The target is bacterial dihydrofolate reductase.

Target sequence: MKPKIAIIAAVAPGGIIGSENRMPWYIPRDLKNFRRITSGHPVIMGRKTFESLRSRALPNRKNIVITRDLNYKAFNCEVTHSLEEAIEISINTDRIFIIGGGQLYAAAIQLADEIYLTQIENQNHTGTLFDSFWGDTFFPEINELEWKIVHRGRPFVAASKILHSNLKKHTGLYLRYLKYVRTSKEKK

Starting minibinder sequence: MEIWIQIFSKETKSGIVYLLFKNEEGTEFLFSRYDEYNLNPTDDDDEERYFATLEEAMKYIKSIM

This is the structural model for those sequences.
Amino acid sequence: MKPKIAIIAAVAPGGIIGSENRMPWYIPRDLKNFRRITSGHPVIMGRKTFESLRSRALPNRKNIVITRDLNYKAFNCEVTHSLEEAIEISINTDRIFIIGGGQLYAAAIQLADEIYLTQIENQNHTGTLFDSFWGDTFFPEINELEWKIVHRGRPFVAASKILHSNLKKHTGLYLRYLKYVRTSKEKK
Amino acid sequence: MEIWIQIFSKETKSGIVYLLFKNEEGTEFLFSRYDEYNLNPTDDDDEERYFATLEEAMKYIKSIM
């Protein structure tokens, strides 16, 4: 009985998922979507992602933290030391979610069955002011030969806060929900 | 894509944020309320609501503030 392995991520133009060890935005509509999709399923995250959640386990989900630190303690979480180990302890479930960060996404995309993606888009004809901030952490390339879109939502505006360096501002960002599934070709 | 213009914002000391947007044509208004410190919001924690007119939006905002 093997669970499906799903990746869930929010990605800005250029593949940006983080800057300076944090997410460059706060989008409550997307946080609600994340909760809805992942509740009741194990979630697997890197140490930095866990710490960005204020080192608190997400409720109603088995929380699994991956770290090289053999002495790391994470209250109400399972601590593991590889992605393979984290998957192995995720039993009696139909789906598990990889929730970040960038290094974990890069490793997980090699073996995942599904990607739930929130695509953050520009708001106007030439782009929103969103293009005016930078990221240093990126989501891996989604190879169209290996992945097929099975759901493409209509874009909608969501109330958001930009958290870029010393600039904090409220704005409306366009979001689009996408779902990818791996084609029937072999996994590697 | 349609452009949405922010026409109102207020942030309380406790981190509750109120926002109002209008579309470019002024035919739709989107109100949003959220707690910026809540990393796991439910449907009851946050609110999004559409209005057809500014008058309706402002009446609602006054009723909850």

All structures and binding effects here are model predictions, and experiments might show something different.

## Candidate 1: N40D

In a binder loop, Asn40 packs against target Arg35 and Pro59 and hydrogen-bonds to Arg61. Is N40D bad news for binding?

Prediction: No, it's good news, and this becomes the template, the design that further substitutions build on. Asp40 forms salt bridges with both arginines and adds a backbone hydrogen bond to Arg35 and contact with Leu58. A negative charge likely suits this positive patch.

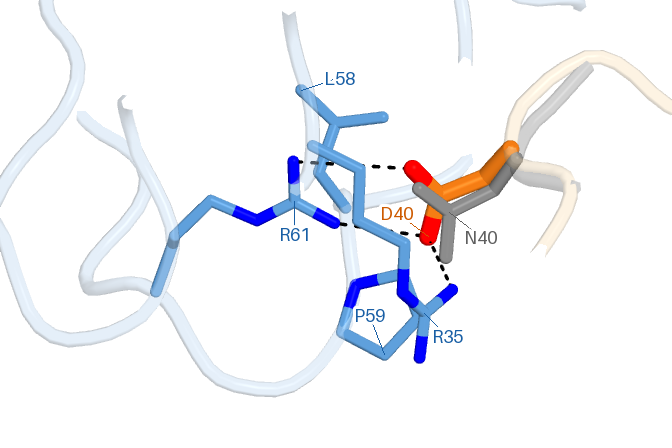
N40D (old side chain gray, new orange) with target Arg35, Leu58, Pro59 and Arg61 (blue). Only one of the repeated predictions is pictured each time, with dashes for its possible hydrogen bonds; only those that persist from model to model count as bonds in the text.

## Candidate 2: P41W

Binder Pro41, in the same loop, rests against Leu31 and Lys32 of a target helix. Does P41W raise, lower or preserve binding?

Prediction: It lowers it. The variant cannot be placed reliably on the target. Tryptophan may be too bulky, or the loop may need proline's rigidity.

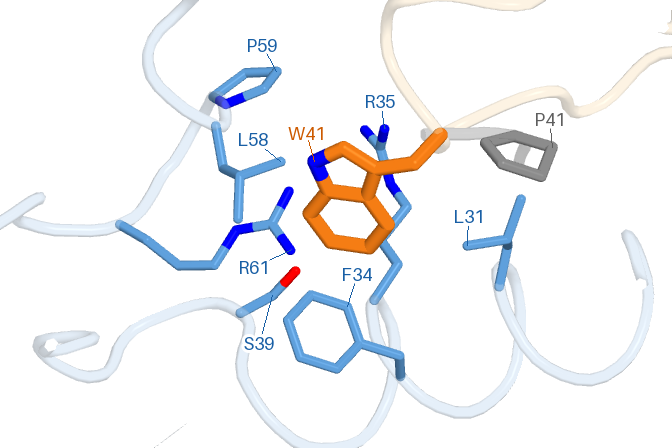
P41W laid onto the template's pose, with target Leu31, Phe34, Arg35 and Leu58.

## Candidate 3: Y37W and E48Q

Binder Tyr37 makes a backbone hydrogen bond with target Arg54, while Glu48, on the binder's fourth strand, forms a salt bridge with target Arg29. Do Y37W and E48Q together improve or worsen binding?

Prediction: They worsen it, leaving the binding mode uncertain. Glutamine lacks the charge for a salt bridge, but the larger ring at 37 could also be responsible.

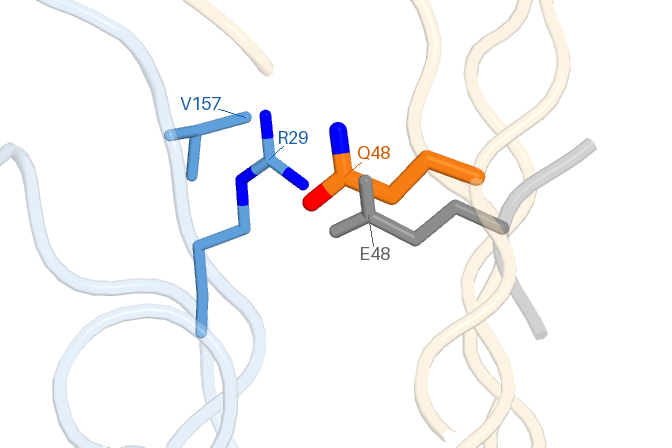
E48Q with target Arg29 and Val157.

## Candidate 4: D43E

The binder's loop residue Asp43 only grazes target Lys32. Does D43E favour or disfavour binding?

Prediction: It does neither, so the template stays. Glu43 keeps the charge and merely brushes target Lys32 and Arg36, apparently too lightly to matter.

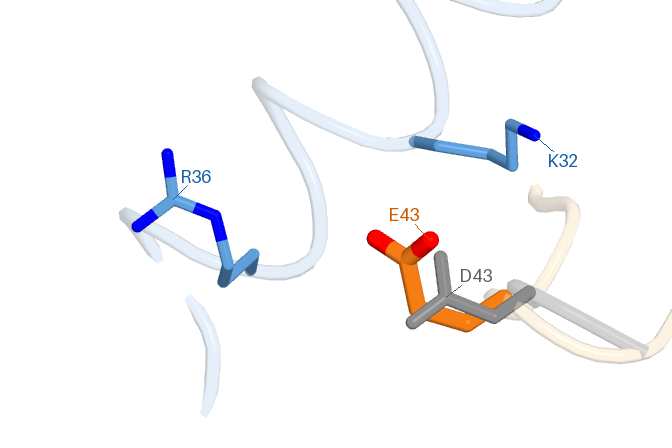
D43E with target Lys32 and Arg36.

## Candidate 5: E36F

Binder Glu36, in a loop, lies against target Tyr26 and Lys161 and forms a salt bridge with the lysine. Is E36F bad news for binding?

Prediction: Yes, very bad news. No dependable pose emerges, plausibly because a bulky, uncharged ring replaces the lysine's partner.

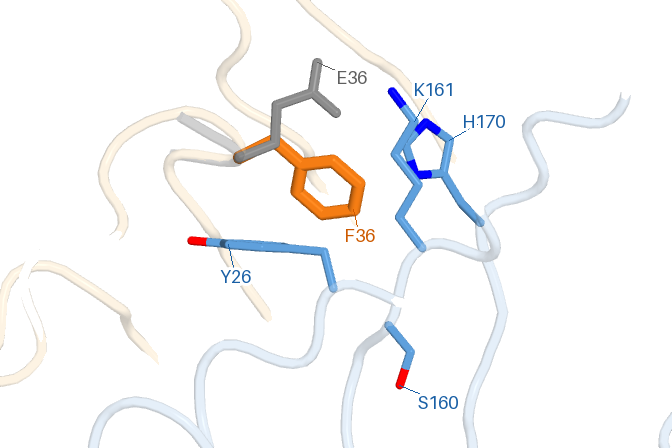
E36F superimposed on the template's pose, with target Tyr26, Lys161 and His170.

## Candidate 6: L30N and E48V

Leu30, on the binder's third strand, has slight contact with target Val157, and binder Glu48 pairs with target Arg29. Do L30N and E48V raise, lower or preserve binding?

Prediction: They lower it, and the binder's placement is unclear. Valine cannot form the salt bridge, and asparagine may destabilize the strand, but their effects cannot be separated.

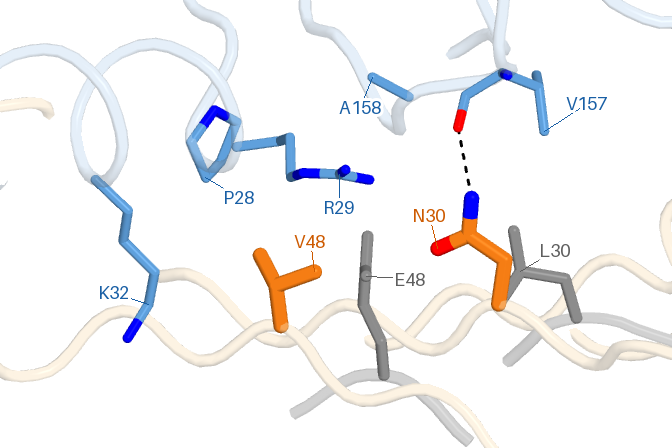
L30N and E48V with target Pro28, Arg29, Lys32 and Val157.

## Candidate 7: D43E and D46V

Binder loop residues Asp43 and Asp46 both skim target Lys32, and Asp46 also skims Pro28. Do D43E and D46V improve or worsen binding?

Prediction: They improve it, and both enter the template. Val46 packs against Pro28 and Lys32 while Glu43 stays peripheral, although binder Glu11 loses its salt bridge to target Lys161. Since D43E alone looks neutral, valine probably supplies the gain by covering the proline ring and lysine's hydrocarbon stem.

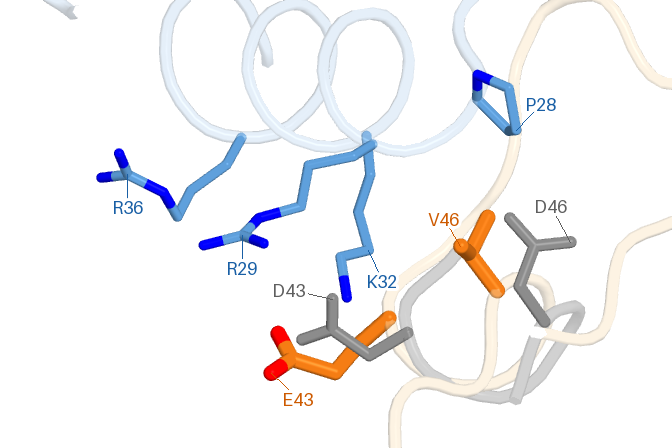
D43E and D46V with target Pro28, Arg29, Lys32 and Arg36.

## Candidate 8: D40E

Binder Asp40 forms salt bridges with target Arg35 and Arg61 and touches Leu58. Does D40E favour or disfavour binding?

Prediction: It disfavours binding. Glu40 keeps these interactions and also touches target Pro59, so the contacts do not explain the decline. The longer side chain may fit less comfortably.

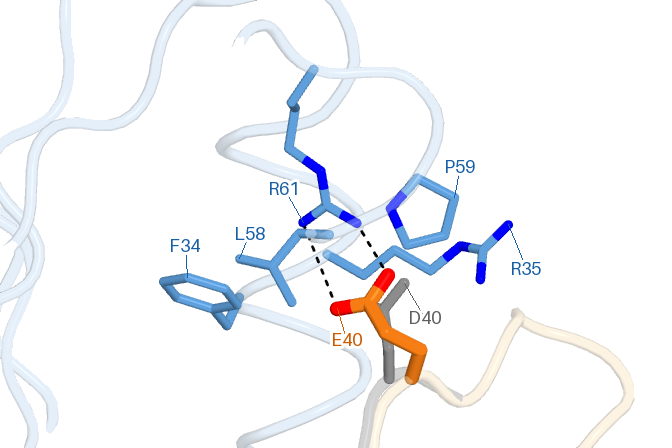
D40E with target Arg35, Leu58, Pro59 and Arg61.

## Candidate 9: D35N

Asp35, on the binder's third strand, makes a backbone hydrogen bond with target Tyr26. Is D35N bad news for binding?

Prediction: No, it's good news, and Asn35 is carried forward. The bond persists and no new contact accounts for the gain. Removing a charge among the binder's many acidic residues may reduce internal repulsion.

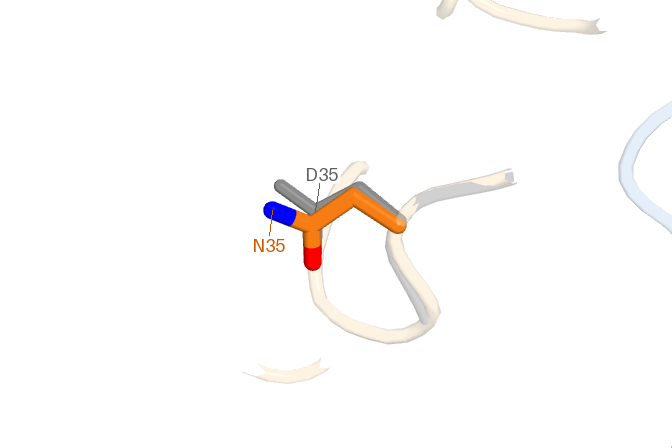
D35N, with no target residue near enough to be drawn.

## Candidate 10: D40F

Binder Asp40 still engages target Arg35, Arg61 and Leu58. Does D40F raise, lower or preserve binding?

Prediction: It lowers it sharply. Phe40 packs against target Leu58 and Pro59, but the salt bridges and the backbone hydrogen bond to Arg35 disappear. Nonpolar contact seems a poor replacement for pairing with the arginines.

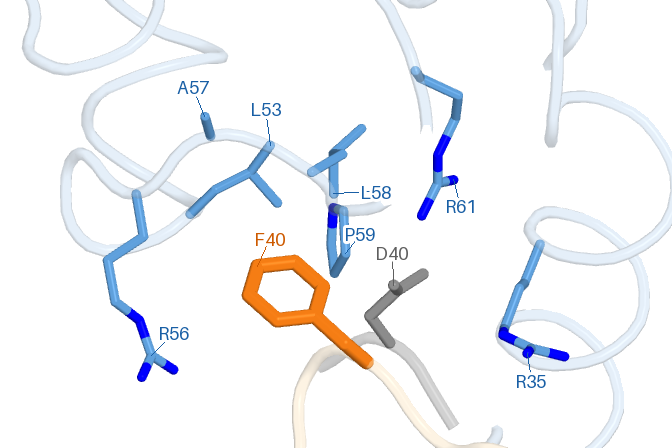
D40F with target Arg35, Leu58, Pro59 and Arg61.

## Candidate 11: E36D

Binder Glu36 holds a salt bridge to target Lys161. Does E36D improve or worsen binding?

Prediction: It worsens it. Asp36 retains the bridge, while hydrogen bonds between the binder's N-terminal end and target Tyr174 rearrange. The cause is unclear, though glutamate's longer reach may allow better geometry.

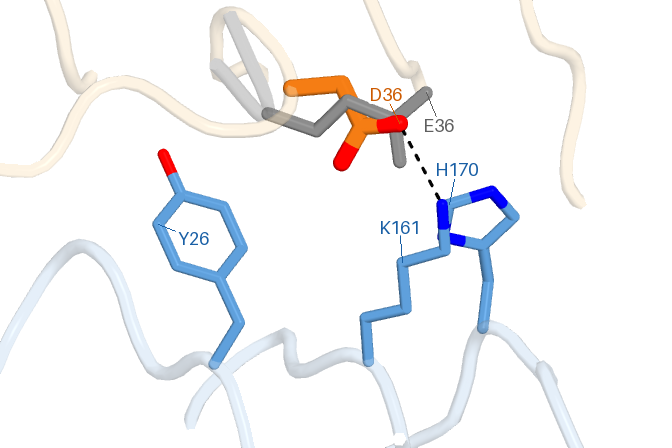
E36D with target Tyr26, Lys161 and His170.

## Candidate 12: Y34F

Tyr34, on the binder's third strand, sits against target Tyr26 and Pro28. Does Y34F favour or disfavour binding?

Prediction: It favours binding and joins the template. Phe34 keeps this packing, and binder Glu36 gains a hydrogen bond to target His170. Tyrosine's hydroxyl has no target partner at this stage, so removing it may avoid the cost of burying a polar group.

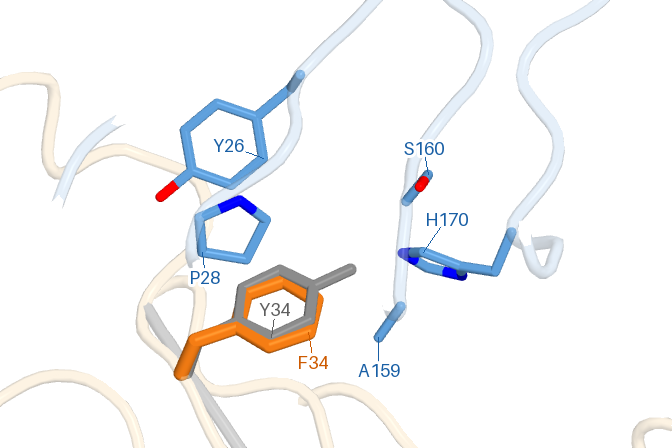
Y34F with target Tyr26, Pro28, Ala159 and His170.

## Candidate 13: L39A

The binder's loop residue Leu39 nestles against target Leu53 and Arg54. Is L39A bad news for binding?

Prediction: Yes, the loss is large. Ala39 gives up that packing and only grazes target Leu31, and binder Tyr37 loses its backbone hydrogen bond to Arg54. A methyl group is probably too small to fill the site.

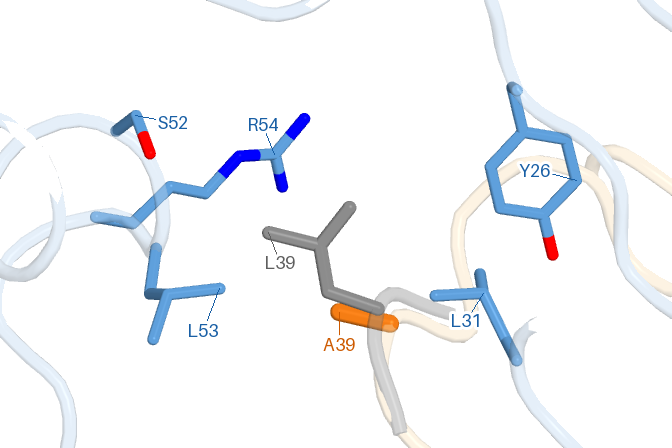
L39A with target Tyr26, Leu31, Leu53 and Arg54.

## Candidate 14: L39E

With binder Leu39 again packed against target Leu53 and Arg54, does L39E raise, lower or preserve binding?

Prediction: It lowers it greatly. Glu39 forms a salt bridge with Arg54, but leucine's packing and the backbone bond from binder Tyr37 are gone. The charge pair apparently cannot make up for lost hydrophobic contact.

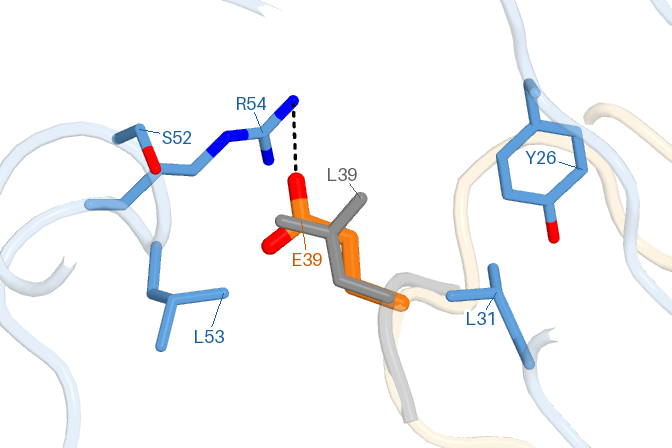
L39E with target Tyr26, Leu31, Leu53 and Arg54.

## Candidate 15: L39K

Starting from the same binder Leu39 contacts with target Leu53 and Arg54, does L39K improve or worsen binding?

Prediction: It worsens it markedly. Lys39 makes only glancing contact with target Leu31, and binder Tyr37 again loses its bond. Arg54 may repel lysine, but the likely problem shared by alanine, glutamate and lysine is the loss of leucine's nonpolar fit.

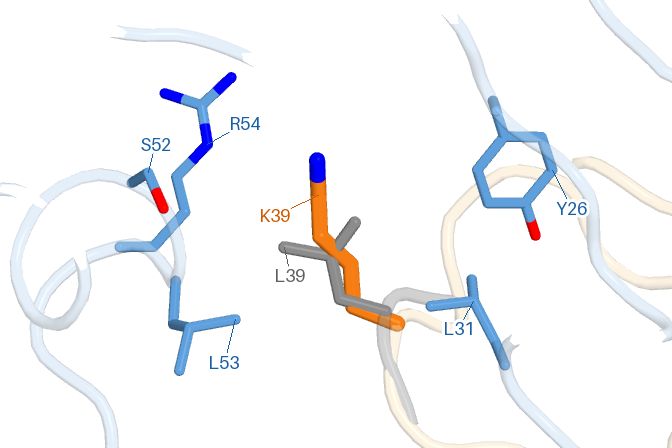
L39K with target Tyr26, Leu31, Leu53 and Arg54.

## Candidate 16: V46F and E48V

Binder Val46 covers target Pro28 and Lys32, while binder Glu48 packs and forms a salt bridge with target Arg29. Do V46F and E48V favour or disfavour binding?

Prediction: They strongly disfavour binding. Phe46 touches Pro28 and Arg29 but leaves Lys32, and Val48 hardly reaches Arg29. Every candidate that removes Glu48 fares worse, suggesting its charge matters, though each also carries another substitution.

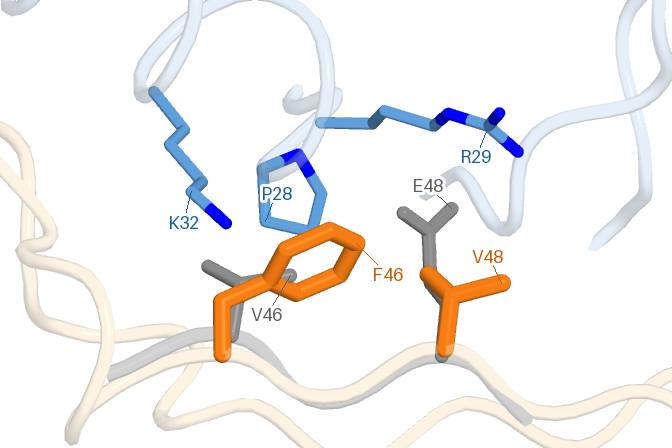
V46F and E48V with target Pro28, Arg29 and Lys32.

## Candidate 17: Q6L and T42S

Gln6, on the binder's first strand, lightly touches target His170 and Thr171, and binder loop residue Thr42 leans on target Arg35. Are Q6L and T42S bad news for binding?

Prediction: No, they're good news, and the template takes both. Leu6 packs against His170 and Ser42 keeps the Arg35 contact, while binder Leu19 loses contact with target Ala159. Nonpolar packing on the histidine ring may help, but neither substitution is tested alone.

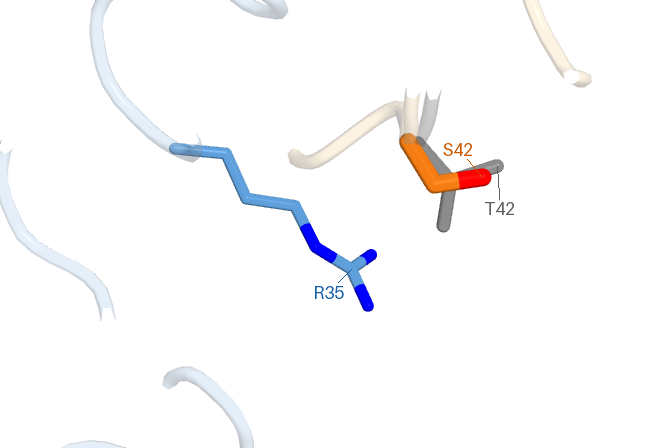
T42S with target Arg35.

## Candidate 18: Y37K

Binder Tyr37, in a loop, now has only faint contact with target Arg54. Does Y37K raise, lower or preserve binding?

Prediction: It preserves it, and the template keeps tyrosine. Lys37 makes a backbone hydrogen bond with Arg54, which tyrosine also makes in earlier templates. The side chain itself may contribute little.

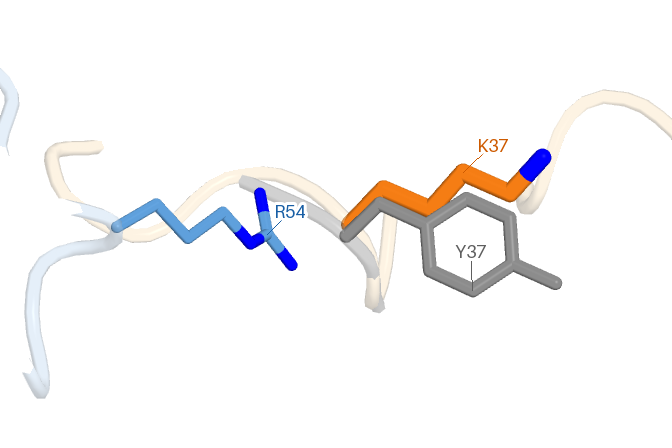
Y37K with target Arg54.

## The final template

Candidate 17 is the best design overall, carrying Q6L, Y34F, D35N, N40D, T42S, D43E and D46V. It has a confidently modelled interface and is predicted to bind far better than the starting design.

Final sequence: MEIWILIFSKETKSGIVYLLFKNEEGTEFLFSRFNEYNLDPSEDDVEERYFATLEEAMKYIKSIM

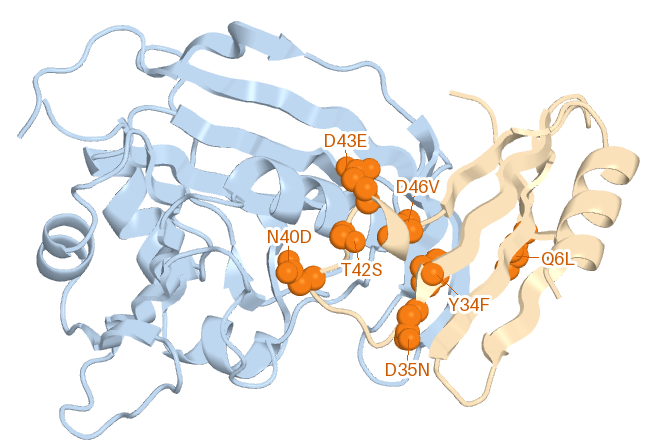
The final complex, with the target pale blue, the binder pale orange and side chains that differ from the start as orange spheres.

## What this target wants

The predictions favour acidic binder residues facing the target's positive charges: Asp40 at Arg35 and Arg61, Glu36 at Lys161 and, less certainly, Glu48 at Arg29. Length matters too, with aspartate preferred at 40 and glutamate at 36.

They also favour well-fitted nonpolar binder residues: Leu39 against target Leu53 and Arg54, Phe34 against Tyr26 and Pro28, Pro41 against Leu31 and Lys32, and Val46 against Pro28 and Lys32. Neutral asparagine is preferred to aspartate at binder position 35, and Leu6 and Ser42 are supported only as a pair. Binder Trp4 and Phe21 pack against the target's strands but remain untested, while positions 37 and 43 tolerate the single substitutions tried.

The changes to avoid, according to the predictions, are shrinking or charging binder Leu39 and placing bulky aromatic rings at binder positions 36, 40 or 41.